# Mutations in a minibinder against a Bifidobacterium tail assembly chaperone

The target was a tail assembly chaperone from Bifidobacterium, possibly a single domain of it. The site was a largely helical, hydrophobic surface bordered by charged residues.

Target sequence: MTAKKNDTETPKKEFPETFGQLVEEYPELKGLPELVPARDFNAEQSADFTVLLTLLDTQMPGLDAKDDPMDAALLVARVVSISNDFYKGLAKDEKAYEQWATGRDGNVLFSAFLALSMFYRVELGKSEASRTPTETARSN

Starting binder sequence: MSETERERKRRRVERYARQQARVIKAIFRMFHKLNAQARSPDGIPDRDDLLEFLELLEEINEVSDKLNEAAA

Co-folded model of the target and the binder:
């Protein structure tokens, strides 16, 4: 019964290429108001997104090997706070964004923001790839 | 509620809370891995890892529902 089921043919699941597809895969994003798309980021938004990703990465060294619920709760709180500050700034209708973000479970927001952040990371990479490549823009 | 029933409820809540912590950490480790992959010359994270990331995001919702039910 646990025989391999789909190695020879991927079950048509792909990483979402549009926001609509993202919501179909992760319904917790349902009702999120329109945000500035990655291809339309101004310089400040691009820099702020880099800061977001960097701040999120700094949370990795503090992860305890134990499955401590308090450590996980603190991680959730930090990720939500950092991400909300950024995505609120991308909302074209801040009032609608605040309504979407209000009254939600922290774990729901945690997952939603990480899904959003990965979606934007991939979309921004596509936007850069469609331009004349610059080694300075990609390199560390 | 008897003391035995209260203790069973407490232990079930503790099990789901630890499971939730495991999933949260797994989500974040995968996010970090994908973010590192995106810094490659191609700028595109691994497709299978991206799909696993989405599966973990669905798993956290299931675990959270179980925890809420156990705590009720």
């Amino acid at each position: 019964m646990t025989a391999k089921k789909n190695d020879t043919e991927t079950p048509k699941k792909e990483f979402p290429e549009t926001f609509g597809q993202l919501v179909e895969e992760y319904p917790e994003l349902k009702g999120l108001p329109e945000l500035v798309p990655a291809r339309d980021f101004n310089a400040e938004q691009s820099a702020d997104f880099t800061v977001l990703l960097t701040l999120l990465d700094t949370q990795m060294p503090g992860l305890d090997a134990k499955d401590d619920p308090m450590d996980a709760a603190l991680l959730v709180a930090r990720v939500v706070s950092i991400s909300n500050d950024f995505y609120k700034g991308l909302a074209k209708d801040e009032k609608a964004y605040e309504q979407w973000a209000t009254g939600r479970d922290g774990n729901v927001l945690f997952s939603a923001f990480l899904a959003l952040s990965m979606f934007y990371r991939v979309e921004l990479g596509k936007s850069e790839a469609s331009r004349t490549p610059t080694e300075t823009a990609r390199s560390n | 509620m008897s003391e035995t029933e209260r203790e069973r409820k407490r232990r079930r809540v503790e099990r789901y809370a630890r499971q939730q912590a495991r999933v949260i950490k797994a989500i974040f480790r995968m996010f970090h891995k994908l973010n590192a992959q995106a810094r490659s010359p191609d700028g595109i994270p691994d497709r299978d890892d991206l799909l696993e990331f989405l599966e973990l995001l669905e798993e956290i919702n299931e675990v959270s529902d179980k925890l809420n039910e156990a705590a009720a």

The 72-residue binder engaged the site with two helices and their connecting loop. Helix 1 ran from target Pro69 across Phe110 and Leu114 to Arg121, while helix 2 lay against target Phe15, Tyr26 and Met118.

All structures and binding outcomes were computed, not measured. Each mutant was compared with the baseline, the best design up to that point.

## 1. R47K

R47K left predicted affinity essentially unchanged and was not kept. On helix 2, lysine preserved the salt bridge to target Glu14 but lost arginine's hydrogen bond to the target Lys13 backbone, which was apparently dispensable.

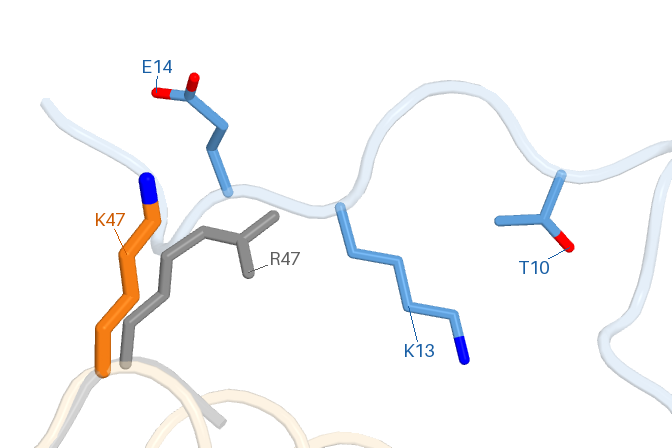
R47K is shown with target Thr10, Lys13 and Glu14, with the old side chain gray, the new one orange and target residues blue. These views use one predicted model apiece and draw its polar contacts as dashes; the text counts only contacts that most of the models share.

## 2. R39K

With R39K, computed binding stayed level, and the baseline stood. Both side chains only grazed target Arg121 from helix 1, and lysine also brushed Asp57, consistent with a peripheral position.

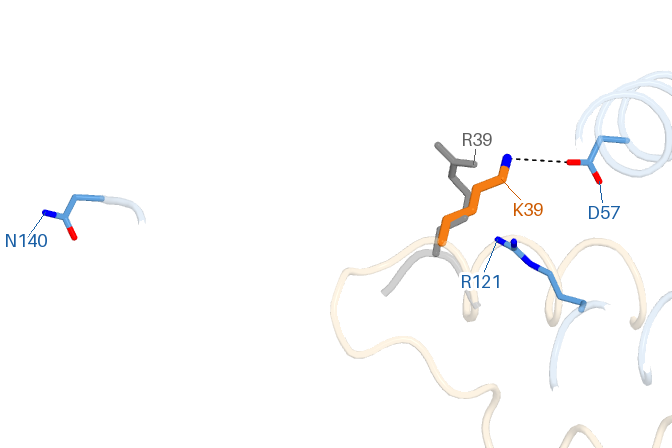
R39K is shown with target Asp57, Arg121 and Asn140.

## 3. Q20Y

Q20Y increased predicted affinity and became the baseline. Glutamine on helix 1 had scarcely reached target Asn107, whereas tyrosine packed against Ala72 and Asn107 and hydrogen-bonded to the latter. A ring with a polar tip probably suited this mixed surface.

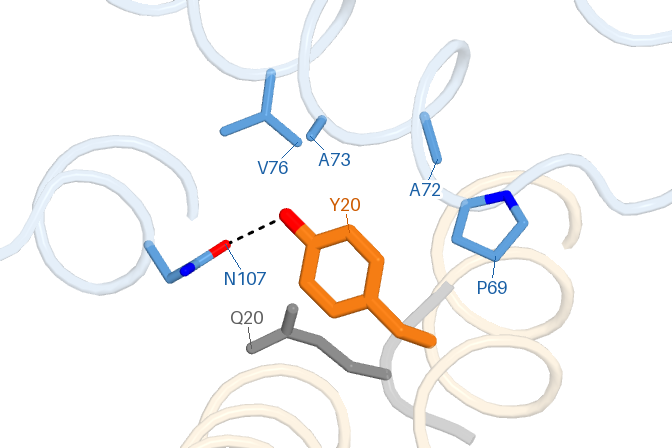
Q20Y is shown with target Pro69, Ala72, Ala73, Val76 and Asn107.

## 4. R18Q, Y20F, I24A, R47L

Combining R18Q, Y20F, I24A and R47L made the modelled interaction much weaker, and the mutant was discarded. Binder Phe20 packed more widely but lost the hydrogen bond to target Asn107. Binder Ala24 gave up isoleucine's packing on target Ala72, Val76 and Phe110, and Leu47 lost the bridge to target Glu14. These losses probably outweighed binder Gln18's contact with target Pro69.

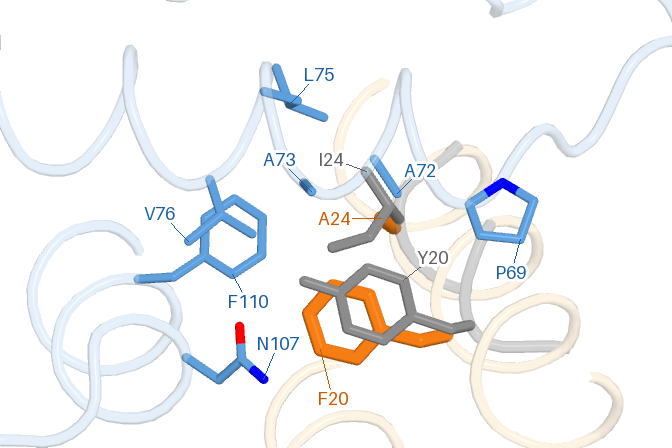
Y20F and I24A are shown with target Ala72, Leu75, Val76, Asn107 and Phe110.

## 5. L50A

Computed binding went down with L50A, which was dropped. Leucine on helix 2 had spanned target Phe15 and Met118. Alanine reached only Phe15, probably leaving hydrophobic space unfilled.

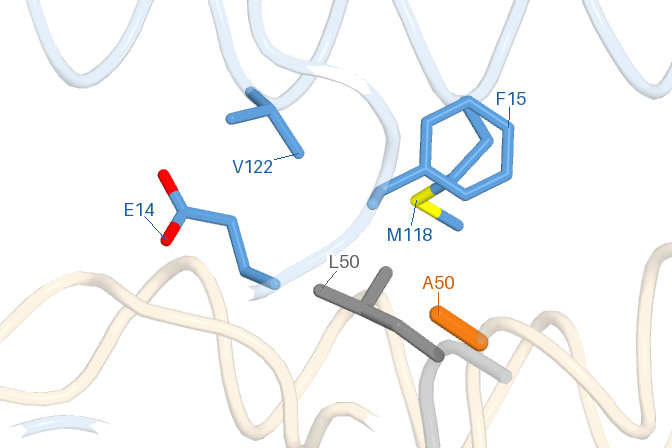
L50A is shown with target Glu14, Phe15, Met118 and Val122.

## 6. A17G, I24V, F28M, L54F

The predicted effect of A17G, I24V, F28M and L54F was neutral, so none was kept. Binder Gly17 loosened its contact with target Pro69, and Val24 lost target Phe110. Binder Met28 still packed on target Leu75 and Phe110, while Phe54 added target Leu22 and Ala115. Gains and losses may have cancelled.

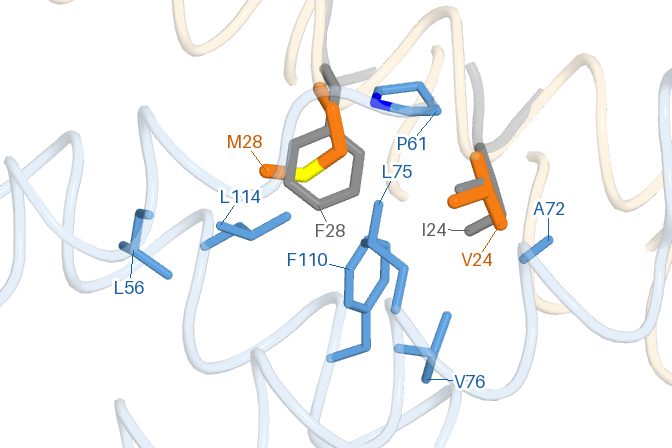
F28M and I24V are shown with target Pro61, Ala72, Leu75, Val76 and Phe110.

## 7. N61Y

N61Y was expected to be a weaker binder and was set aside. Asparagine on helix 2 had hydrogen-bonded to target Glu28, Ser111 and the Val108 backbone. Tyrosine kept only the Glu28 bond, and its packing apparently did not replace the compact polar network.

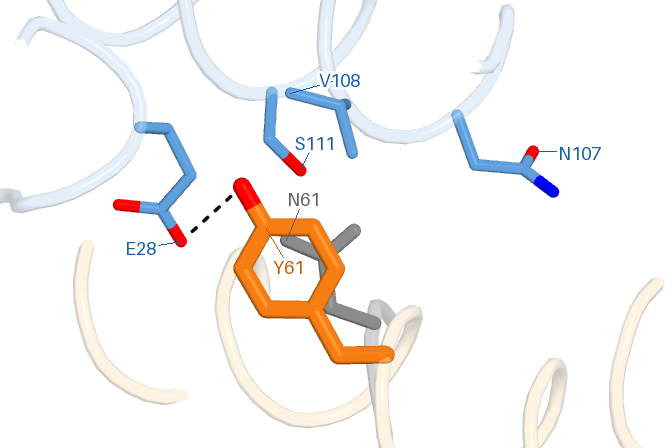
N61Y is shown with target Glu28, Asn107, Val108 and Ser111.

## 8. F28L, L34A, I44L, E55S

Predicted affinity decreased with F28L, L34A, I44L and E55S, and the baseline remained. Binder Leu28 kept target Leu75 and gained Leu114 but lost Gln59, Val79 and Phe110, one plausible cause. Binder Ala34 still met target Met118, loop residue Leu44 rested on target Lys126, and binder position 55 stayed off the interface.

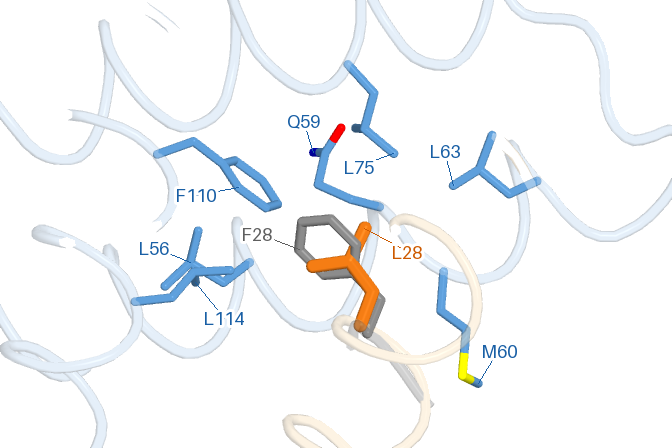
F28L is shown with target Gln59, Leu75, Phe110 and Leu114.

## 9. E55S

E55S alone made no appreciable difference to computed binding and was not adopted. Neither side chain held a steady target contact, suggesting that the previous decrease arose from the other mutations.

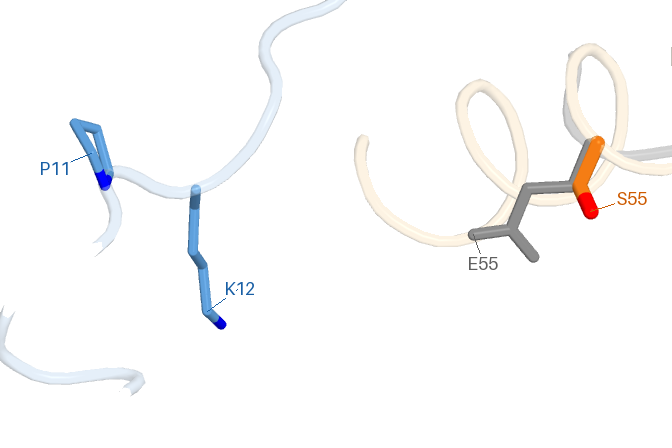
E55S is shown with target Pro11 and Lys12.

## 10. F31E

F31E had a strongly negative predicted effect and was rejected. Phenylalanine on helix 1 had packed against target Leu53, Leu56, Leu114 and Met118. Glutamate kept only Leu56 and formed a salt bridge with target Arg121, probably poor compensation for placing a charge in a hydrophobic patch.

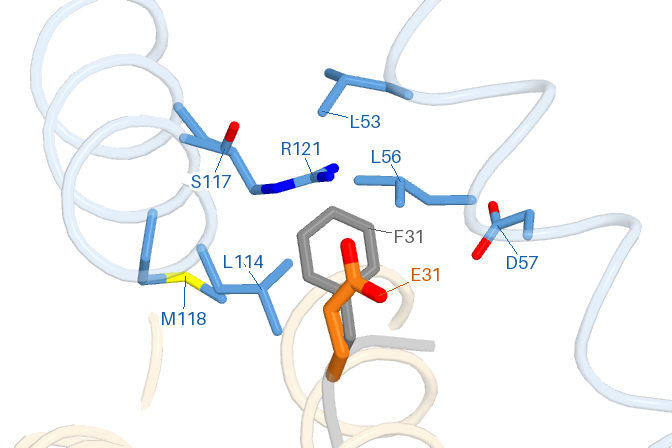
F31E is shown with target Leu53, Leu56, Leu114, Met118 and Arg121.

## 11. F53I

The modelled interaction became far weaker with F53I, which was not retained. Isoleucine on helix 2 kept target Met118 but lost Leu114, and binder Pro45 lost target Val122. Hydrophobicity alone seemed insufficient without the ring's reach.

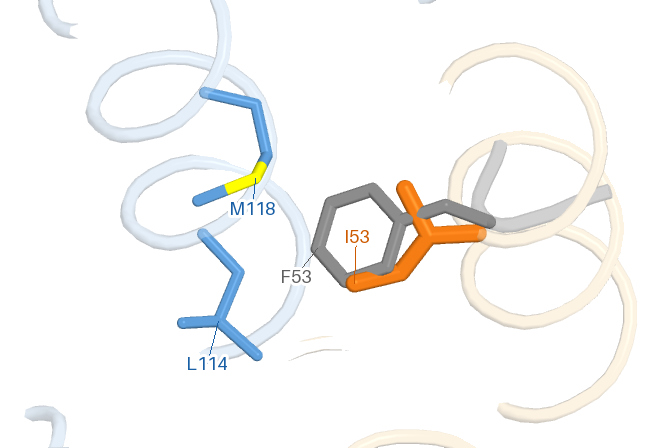
F53I is shown with target Leu114 and Met118.

## 12. A17G, L51F, L54F, E55D

A17G, L51F, L54F and E55D together left predicted affinity about the same, and the baseline held. Binder Phe54 traded target Tyr26 for Ala115, Phe51 lost target Glu14, and Gly17 only skimmed target Pro69. Binder Asp55 made no steady contact. The larger rings thus brought no evident net gain in this combination.

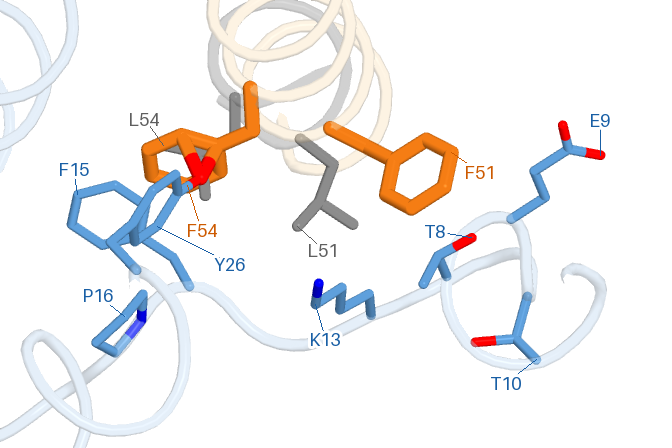
L51F and L54F are shown with target Lys13, Phe15, Pro16 and Tyr26.

## 13. R22D, R29L, H32E, E58R

Computed binding fell sharply with R22D, R29L, H32E and E58R, and all were discarded. Binder Asp22 lost target Asp67, Leu29 withdrew from target Met60, and Glu32 lost histidine's hydrogen bond to target Asp57. Binder Arg58 bridged to target Glu25 but sat near Lys13. Like-charge repulsion may have contributed on both helices.

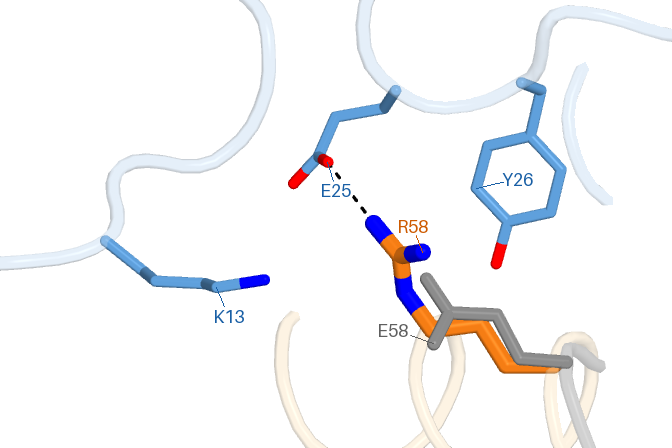
E58R is shown with target Lys13, Glu25 and Tyr26.

## 14. A17E, I44T, E58D, N61Y

The A17E, I44T, E58D and N61Y mutant was expected to be a much weaker binder and was dropped. Binder Tyr61 made none of asparagine's hydrogen bonds, and Asp58 approached the similarly charged target Glu28. Binder Glu17 retained target Pro69, while Thr44 had no steady contact. The loss exceeded that from N61Y alone, suggesting that the other mutations added to it.

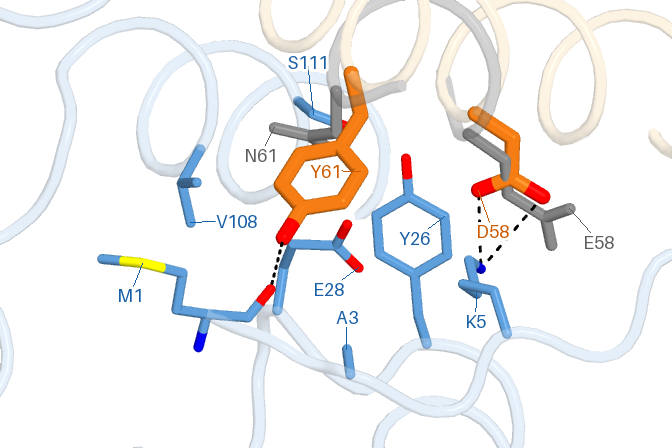
N61Y and E58D are shown with target Tyr26, Glu28, Val108 and Ser111.

## 15. F28M, N35L, L54F, I60F

Computed binding went up with F28M, N35L, L54F and I60F, and this mutant became the baseline. Binder Leu35 exchanged a hydrogen bond to target Arg121 for packing on Leu53, Asp57 and Arg121. Binder Phe60 reached target Asn107 and Phe110, where isoleucine had only grazed Ser111. Binder Met28 lay against target Met60, Leu75 and Phe110, and Phe54 added target Ala115. Broader packing probably helped, although no mutation was isolated, and F28M and L54F had both appeared in neutral combinations.

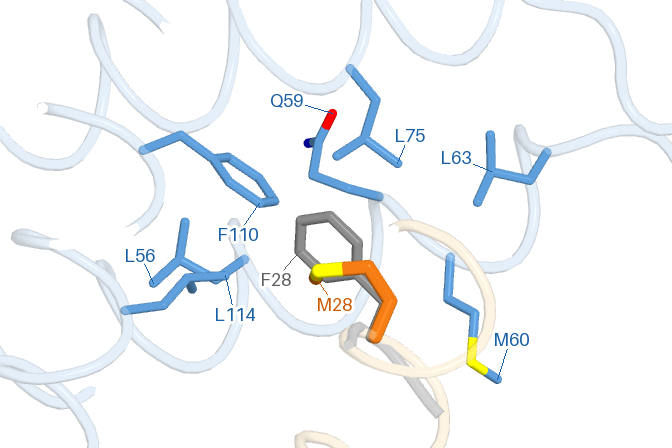
F28M is shown with target Gln59, Met60, Leu75 and Phe110.

## 16. A38L, L51F, S64A, N68Q

A38L, L51F, S64A and N68Q had a neutral predicted effect and were not carried forward. Binder Leu38 kept the backbone hydrogen bond to target Arg121, and Ala64 kept target Asn107. Binder Gln68 gained a hydrogen bond to target Asp105, while Phe51 shifted from target Glu14 and Phe15 to Lys13. These edge positions appeared tolerant.

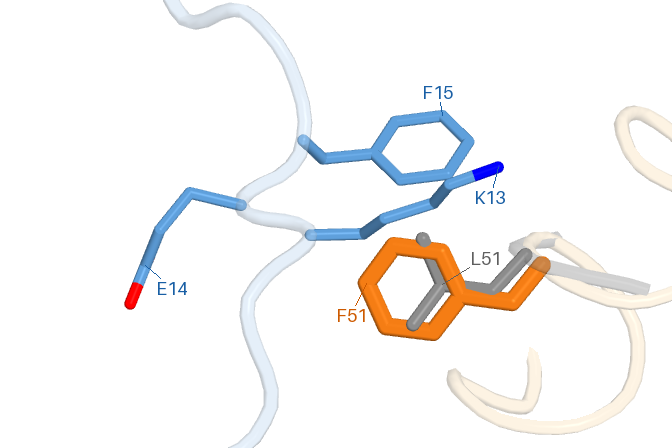
L51F is shown with target Lys13, Glu14 and Phe15.

## 17. R18K, A38G, F54P, F60M

R18K, A38G, F54P and F60M weakened the modelled interaction, so the baseline stayed. Binder Pro54 lost target Phe15 and Ala115 and may have distorted helix 2, while Gly38 lost the backbone hydrogen bond to target Arg121. Binder Lys18 and Met60 preserved their predecessors' contacts, making them less likely causes.

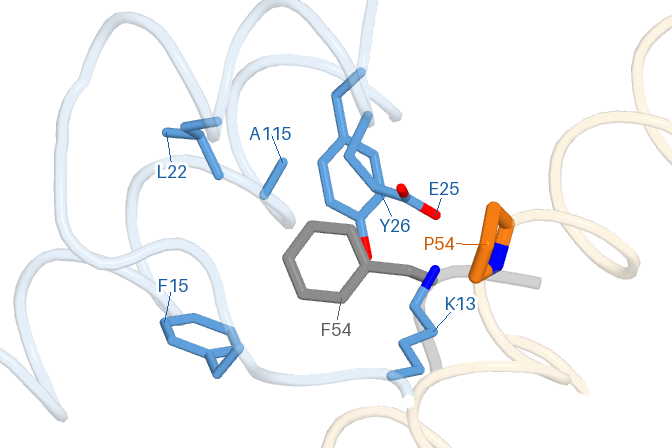
F54P is shown with target Phe15, Tyr26 and Ala115.

## 18. F31H, L51F, F54I, L57K

Predicted affinity decreased greatly with F31H, L51F, F54I and L57K, and the mutant was rejected. Binder His31 hydrogen-bonded to the target Leu114 backbone but lost Leu56, Ser117 and Met118. Binder Lys57 left target Leu114 and Ala115 and bridged to Glu28. Binder Ile54 retained only target Tyr26, and Phe51 lost steady contact. As with F31E, polar contacts apparently could not replace hydrophobic packing.

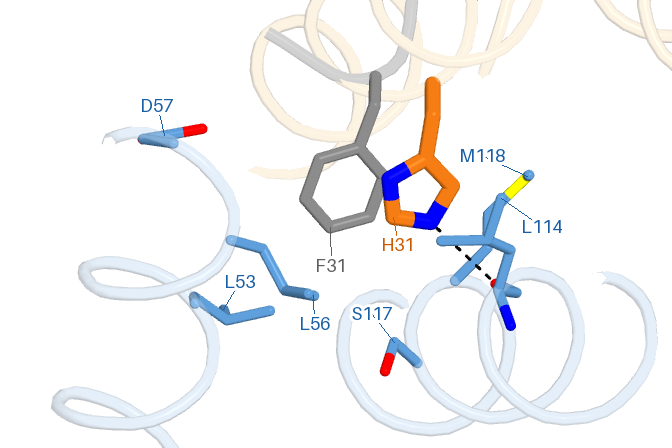
F31H is shown with target Leu56, Leu114, Ser117 and Met118.

## 19. I44E

Computed binding was about the same with I44E, which was not kept. Neither side chain at this loop position steadily touched the target, which probably explains why the charge was tolerated.

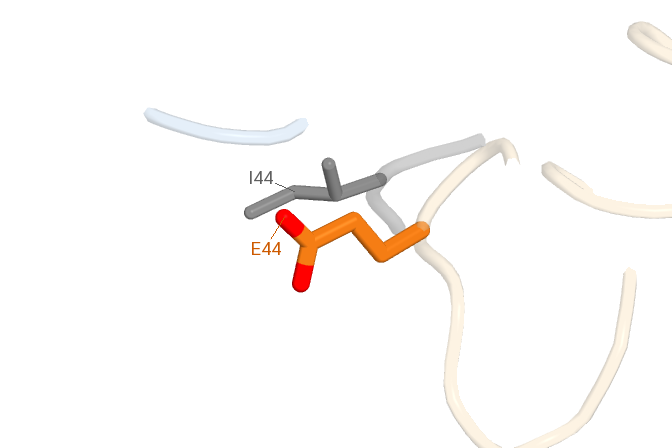
I44E is shown with no target residue close enough to be drawn.

## Best design and target preferences

The best design was mutant 15, carrying Q20Y, F28M, N35L, L54F and I60F. It was expected to be a much stronger binder than the start, and its interface was modelled with confidence.

Final binder sequence: MSETERERKRRRVERYARQYARVIKAIMRMFHKLLAQARSPDGIPDRDDLLEFFELLEEFNEVSDKLNEAAA

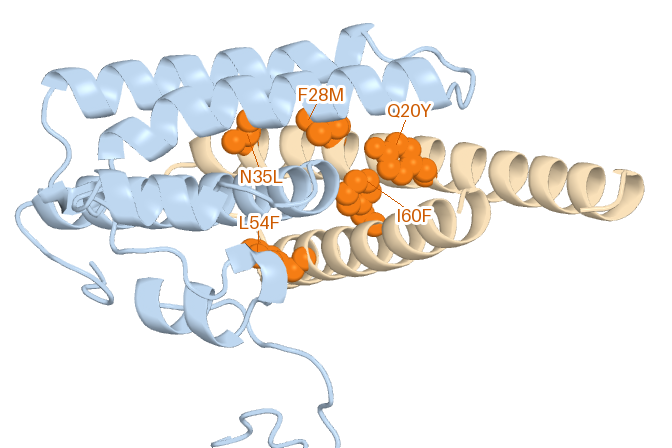
The final complex is shown with the target pale blue, the binder pale orange and side chains that differ from the start as orange spheres.

The predictions favored large hydrophobic side chains over target Leu114 and Met118, with the clearest support for binder Phe31, Phe53 and Leu50. Toward target Asn107 and Ser111, they favored hydrogen bonding from binder Tyr20 and the compact Asn61. Binder Ile24, Met28, Leu35, Phe54, Leu57 and Phe60 extended the packing, although their support came only from combined mutations.

At the rim, the predictions favored basic or hydrogen-bonding partners for target Asp67, Asp57 and Glu14, supplied by binder Arg22 and Lys25, His32, and Arg47, respectively. Binder positions 39, 44 and 55 tolerated the single substitutions tried. The changes to avoid were smaller or charged side chains in the hydrophobic center and tyrosine at binder position 61, along with, more tentatively, proline in helix 2 and like charges facing each other across the interface.